# A helical minibinder against a LytTr domain

The starting design was a 90-residue helical minibinder, modelled against a LytTr DNA-binding domain-containing protein from Bacteroidota.

Target sequence: MIFKSEGFSRKLLLKDILYFESIGNDIKVALQNEFIMVPKISISELASHLQHKGFLRIHRSFIINQNQVAAISNHEALIGKISIPVGRSFREAFDHFARQFSAKRLF

Starting binder sequence: MTLEEEYERFKRIFNELERAAAPLLSDPRVREIVEFALSAYDNVSNAYWEMRARRFLGKASPEEVRRAAAFIRGYSERLARLLAEIRRRA

Predicted starting complex, target first:
Amino acid sequence: MIFKSEGFSRKLLLKDILYFESIGNDIKVALQNEFIMVPKISISELASHLQHKGFLRIHRSFIINQNQVAAISNHEALIGKISIPVGRSFREAFDHFARQFSAKRLF
Amino acid sequence: MTLEEEYERFKRIFNELERAAAPLLSDPRVREIVEFALSAYDNVSNAYWEMRARRFLGKASPEEVRRAAAFIRGYSERLARLLAEIRRRA
């Protein structure tokens, strides 16, 4: 997927993205050891483009990569170096994901 | 305490409260406490991440950061009192 950042058109593989964060009018794209700022895109618009691509919006300000989640609780998803809270409006979608995540548990 | 430390302390108290409340949910007062705690969690997490974003943009004064930390600390103190109430009912 191609993102415009800092005067460049940048190619990012979806598998390398940990999460997206809405900051002001811009999106922070979190990678393993860096981030990229993408100006002037809404998190809602981004979520629609990522539909069915393994991403899930769990908070008003966050879209997570489901395949990058290291751990979950009832209220948070651990991804990269942060725990991202589940917003009240996103509870149903997160609970659906959490059931699938827990179904892969070995013990 | 820093903003980050206040947020982590809030989350620890919240998790203790949820755990203590779980076997007592037949009690209407305990259900009321849990509903308040869930609302507090939303308010605190939104305040924390909004202040983190403002600092990232260079738009957070030290006073604004202190106010956000105090806001979170206030919720932690209230949850701690409610946790004590739950534990007395156990």

The binder's first helix met target His75 through Phe14 and Glu18, and target Glu76 through Lys11. Its second helix lay across the target's strands, with Tyr41, Ser45 and Trp49 around target Pro85, and Ala53, Phe56 and Leu57 against target Ile23.

All structures and binding outcomes here were computed, not measured. Each candidate was made from the best design so far, called the template, and compared with it.

## Around target His75 and Pro85

The first candidate carried Phe14→Tyr, at a first-helix ring that rested against target His75. It ranked lower. Tyrosine kept that contact and added a hydrogen bond to His75, but the bond may not have repaid the cost of drawing a hydroxyl out of water.

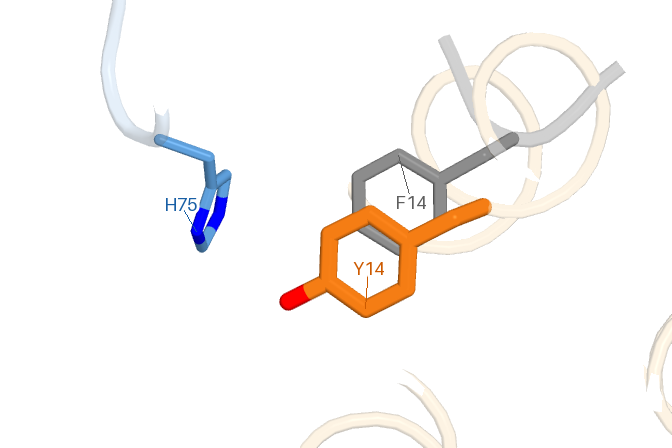
Phe14→Tyr beside target His75, with the old side chain gray, the new one orange and target residues blue. These views use one predicted model apiece and draw its polar contacts as dashes; the discussion ignores those that don't recur across predictions.

Ser45→Thr changed a small second-helix residue lying against target Pro85. This candidate was predicted to bind more tightly and became the template. Threonine still touched Pro85, while binder Tyr41 lost its hydrogen bond to target Glu76. The added methyl group probably improved the fit against the proline ring without giving up the hydroxyl.

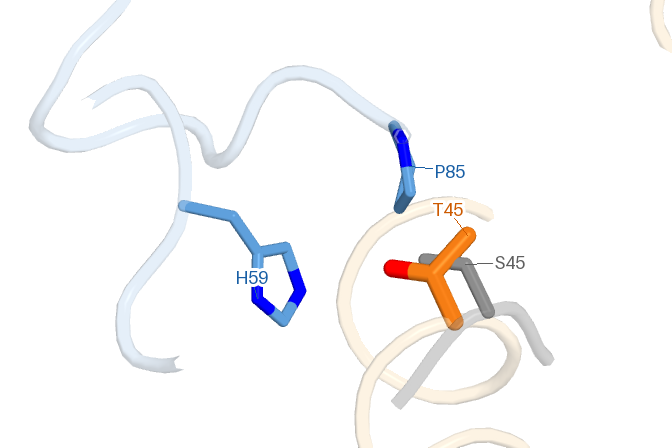
Ser45→Thr with target His59 and Pro85.

Glu18→Gln removed the charge from a first-helix residue that touched and hydrogen-bonded to target His75. The ranking was about the same, and the template was kept. Glutamine only grazed His75, suggesting that the original bond contributed little.

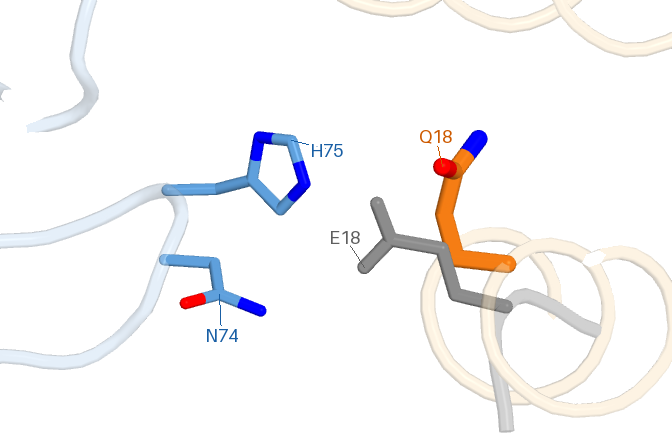
Glu18→Gln with target Asn74 and His75.

Tyr41→Ile replaced a second-helix ring that contacted target His75 and Pro85 and hydrogen-bonded to the His75 backbone. The calculation strongly disfavored it. Isoleucine retained only the His75 packing, and binder Glu18 stopped packing against that histidine. A short, branched side chain apparently could not span the site, and it offered no hydrogen-bond donor.

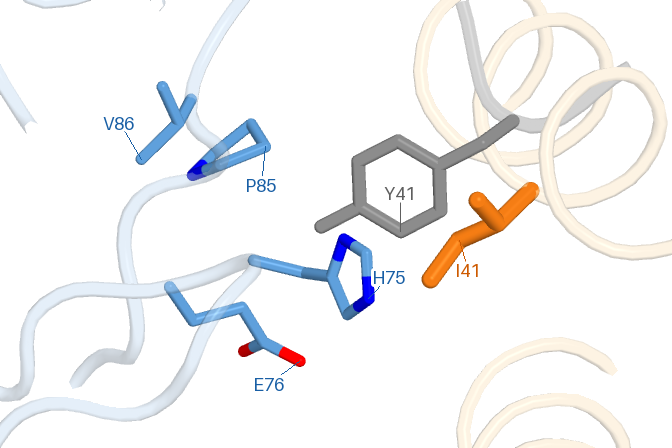
Tyr41→Ile with target His75, Glu76, Pro85 and Val86.

## Along the binder's second helix

Phe56→Lys put a charge where the binder covered target Ile23, Phe35 and Met37. The result was expected to be a weaker binder. Lysine gave up those hydrophobic contacts and sat near target Lys28, so lost packing and repulsion between positive charges probably both contributed.

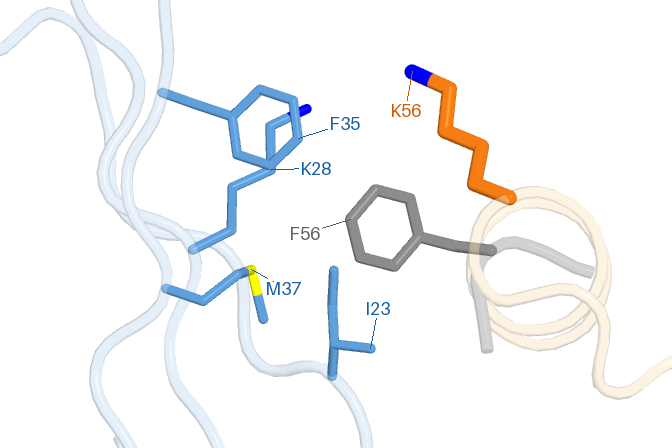
Phe56→Lys with target Ile23, Lys28, Phe35 and Met37.

Binder Asp42, which hydrogen-bonded to the backbone of target Arg88, was changed next, by Asp42→Pro. This candidate ranked far lower, and no reliable binding arrangement emerged. Proline cannot make that side-chain bond and lacks the backbone NH a helix needs, so it may have distorted the main binding helix.

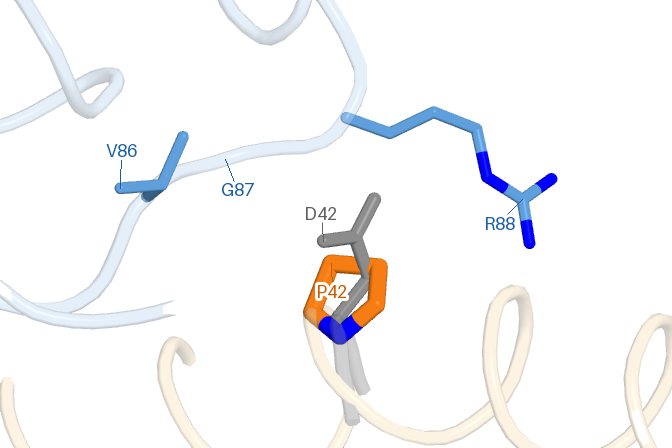
Asp42→Pro, laid onto the template's pose, with target Val86, Gly87 and Arg88.

Leu57→Tyr enlarged a binder residue that leaned on target Ile23. Binding was predicted to be much weaker. Tyrosine still touched Ile23 and even gained a hydrogen bond to target Asp26, so the contacts did not explain the drop. The larger ring may have fitted this edge poorly.

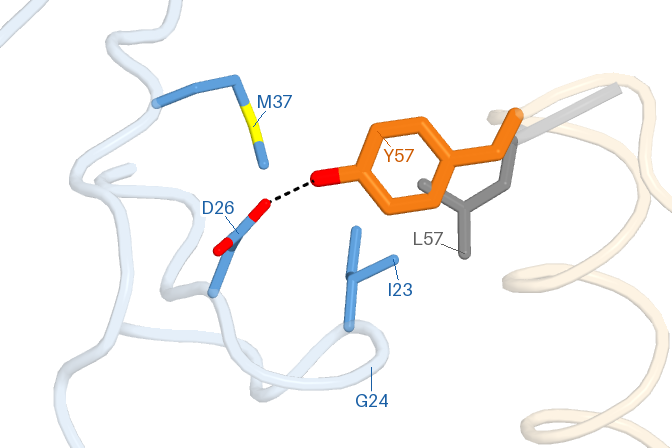
Leu57→Tyr with target Ile23, Gly24, Asp26 and Met37.

## Near target Pro85 and Arg88

Tyr7→Ile altered a first-helix residue that only brushed target Pro85. It was inferior by the score. Isoleucine made no lasting target contact, although binder Tyr41 regained its bond to target Glu76. Tyr7 may have mattered by supporting neighboring binder side chains.

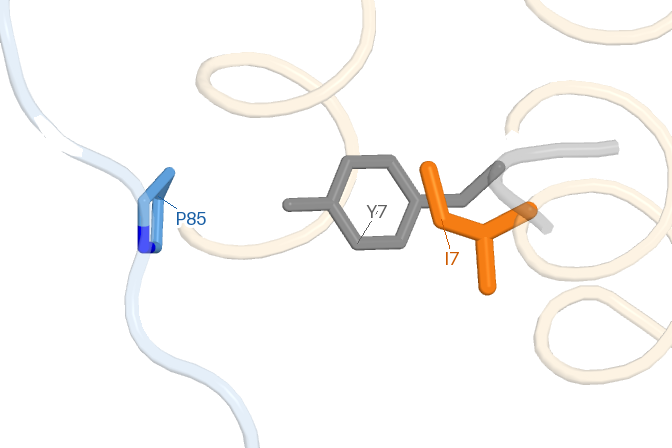
Tyr7→Ile near target Pro85.

Thr45→Gly removed the binder side chain lying against target Pro85. This candidate was expected to be a much weaker binder. Glycine had no persistent contact with the target, and the return of the bond from binder Tyr41 to target Glu76 did not compensate. The replacement probably left a gap and made the helix more flexible.

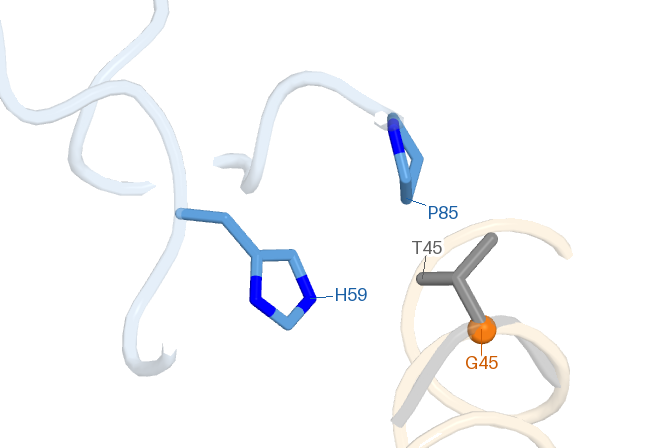
Thr45→Gly with target His59 and Pro85.

At binder Ser39, on the fringe of target Arg88, the replacement was Ser39→Glu. The score hardly distinguished it from the template, which stayed. Glutamate likewise only skimmed Arg88: placing opposite charges nearby had not produced a salt bridge.

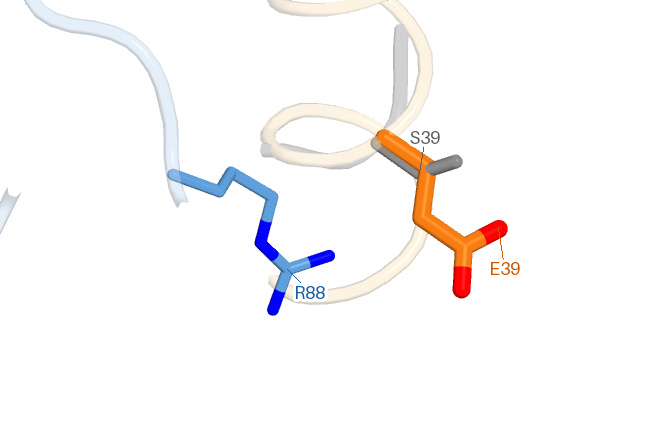
Ser39→Glu near target Arg88.

Tyr7→His put a smaller, more polar ring at the binder position that lightly touched target Pro85. The calculation disfavored it. Histidine made no steady target contact, while binder Tyr41 again bonded to target Glu76. Aromatic character alone seemed insufficient, and tyrosine's size may have been important.

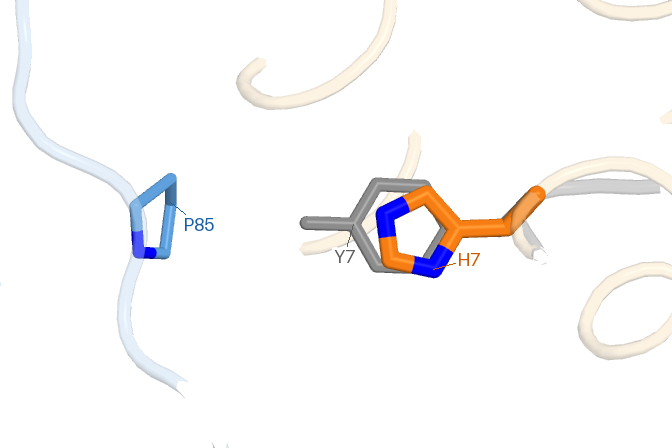
Tyr7→His near target Pro85.

Thr45→Val exchanged a hydroxyl for a methyl group in the binder residue facing target Pro85. Weaker binding was predicted. Valine still touched Pro85, but binder Asp42 and Asn46 lost their hydrogen bonds to the target's Arg88 backbone and His59, respectively. Binder Tyr41 left Pro85 and bonded to target Glu76. Because valine and threonine have nearly the same shape, the hydroxyl probably helped seat this stretch of helix.

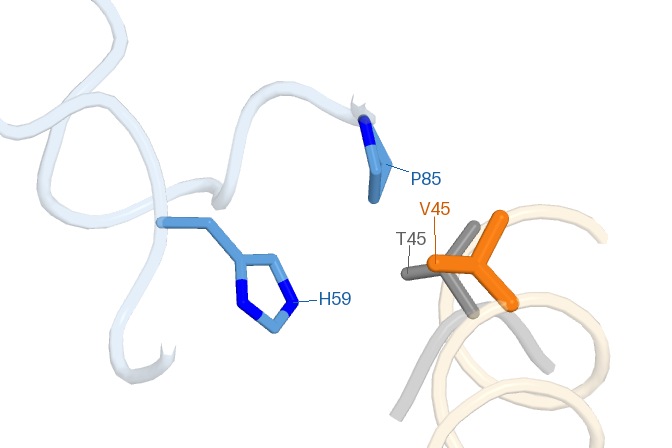
Thr45→Val with target His59 and Pro85.

Asp42→Glu lengthened the binder side chain that bonded to the target Arg88 backbone. Predicted binding was essentially unchanged, and Asp42 stayed. Glutamate kept the bond and added packing against Arg88, and binder Tyr41 recovered its bond to target Glu76. Either acid seemed able to do the job.

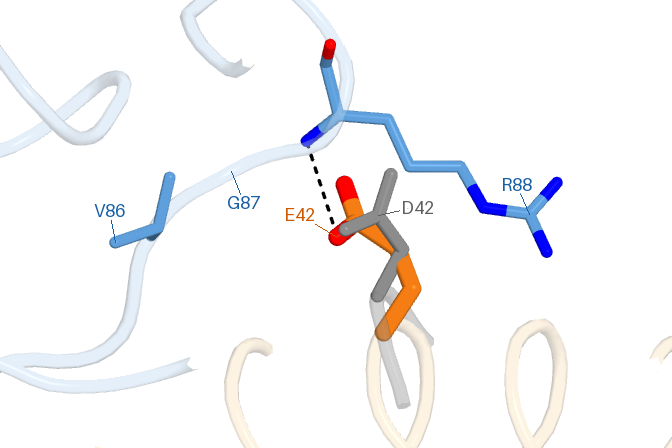
Asp42→Glu with target Val86, Gly87 and Arg88.

Tyr41→Asp placed a short acid where the binder's ring bridged target His75 and Pro85. It was far inferior by the score, and the binder could not be positioned with confidence. Losing the ring probably emptied the site, and a negative charge near target Glu76 may have added repulsion.

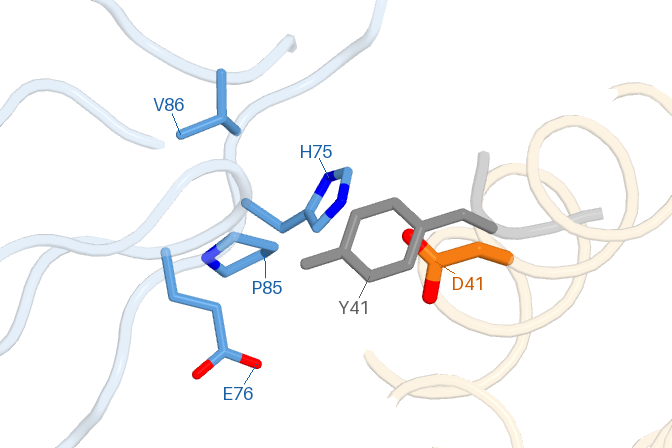
Tyr41→Asp with target His75, Glu76, Pro85 and Val86.

## The target surface from His59 to Arg88

Ser39→Thr added a methyl group to a binder residue that had only glancing contact with target Arg88. The calculation favored it, and it joined Thr45 in the template. Threonine formed a hydrogen bond to Arg88. Its branched side chain may have held the hydroxyl in a more useful orientation than serine did.

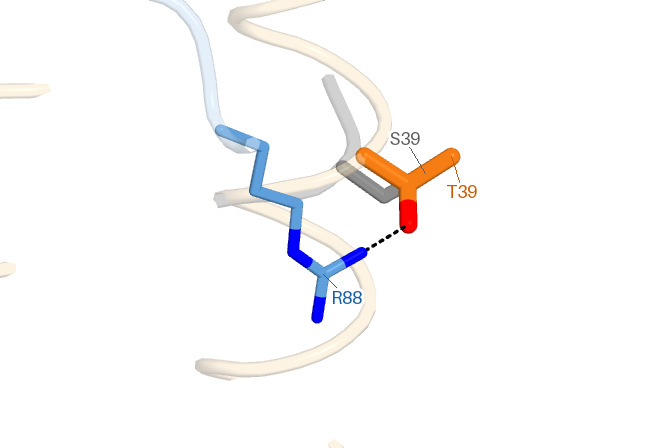
Ser39→Thr near target Arg88.

Tyr41→Met substituted a flexible, nonpolar chain for the binder ring against target His75 and Pro85. This was predicted to bind much more weakly. Methionine found no stable target contact, although binder Trp49 picked up packing against target Ile82. Length and hydrophobicity apparently could not stand in for a flat ring bearing a donor.

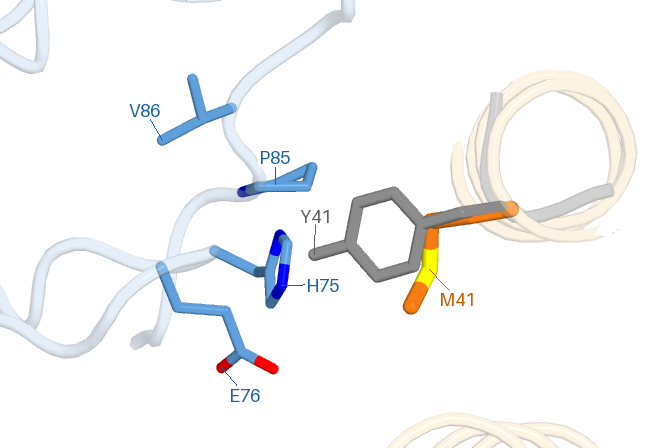
Tyr41→Met with target His75, Glu76, Pro85 and Val86.

Tyr7→Asp introduced a charge at the binder position just within reach of target Pro85. The candidate ranked much lower. Aspartate had no steady target contact, but the loss of so light a touch hardly explained the result. A short acid may have been especially poor at supporting the surrounding binder structure.

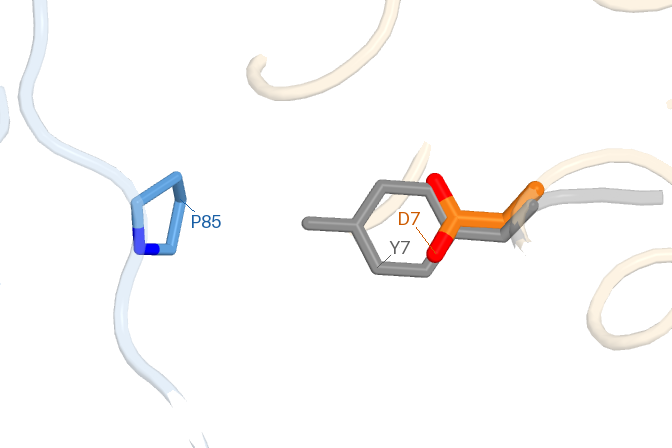
Tyr7→Asp near target Pro85.

Tyr41→Trp enlarged the binder ring that lay against target His75 and Pro85 and bonded to the His75 backbone. This candidate was expected to be a stronger binder and was carried forward. Tryptophan packed against His75, Glu76 and Pro85, and its hydrogen bond went to the backbone of target Val86 instead. Binder Lys11 also gained packing against Glu76. The broad indole probably filled the site better while still supplying a donor, which isoleucine, aspartate and methionine all lacked.

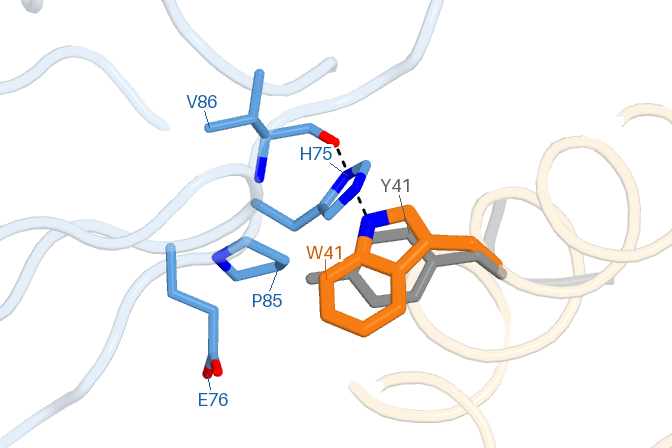
Tyr41→Trp with target His75, Glu76, Pro85 and Val86.

Thr45→His replaced a binder residue that, in this template, both touched target Pro85 and hydrogen-bonded to target His59. It was strongly disfavored by the calculation. Histidine kept the Pro85 contact but not the bond. Binder Asn46 also lost its bond to His59, and binder Lys11 its packing against target Glu76. The ring was probably too bulky for this close approach.

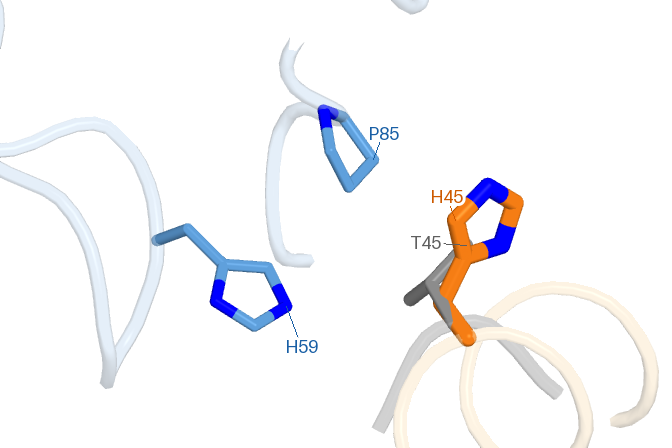
Thr45→His with target His59 and Pro85.

## What the target wants from a binder

The best design carried Ser39→Thr/Tyr41→Trp/Ser45→Thr. It ranked far higher than the starting design, and its interface was predicted with confidence.

Final binder sequence: MTLEEEYERFKRIFNELERAAAPLLSDPRVREIVEFALTAWDNVTNAYWEMRARRFLGKASPEEVRRAAAFIRGYSERLARLLAEIRRRA

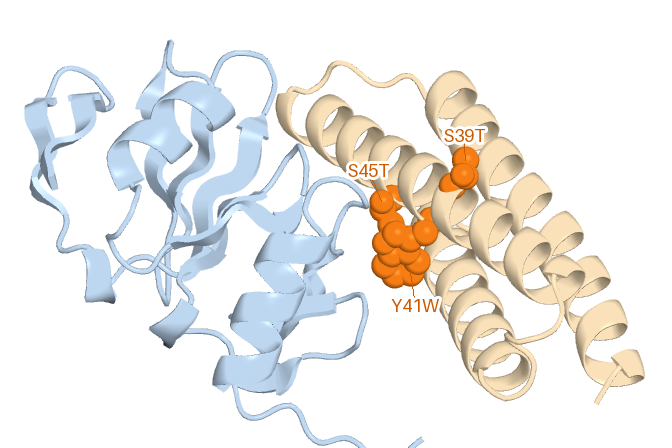
The final complex, with the target pale blue, the binder pale orange and side chains that differ from the start shown as orange spheres.

The predictions favored an interface carried mainly by the binder's second helix. Position 41 did best with a large aromatic donor, tryptophan ahead of tyrosine, lying across target His75, Glu76 and Pro85. Position 45 called for a small side chain with a hydroxyl, preferably threonine, between target Pro85 and His59. Near target Arg88, threonine was favored at binder position 39, and either acid served at 42.

Farther along, the calculation preferred binder Phe56 and Leu57 on the hydrophobic patch around target Ile23. Binder Trp49, against target Phe62 and Pro85, and Asn46, bonded to target His59, were also part of the interface but were never varied. On the first helix, Tyr7 and Phe14 outranked their replacements, position 18 tolerated glutamine, and the untested Lys11 kept its salt bridge to target Glu76.

The predictions argued against proline or glycine in the middle of the binding helix, nonaromatic residues at 41, extra bulk or loss of the hydroxyl at 45, and a positive charge at 56. An added hydrogen bond was no guarantee of a gain: tyrosine made one at both 14 and 57, and each candidate ranked lower.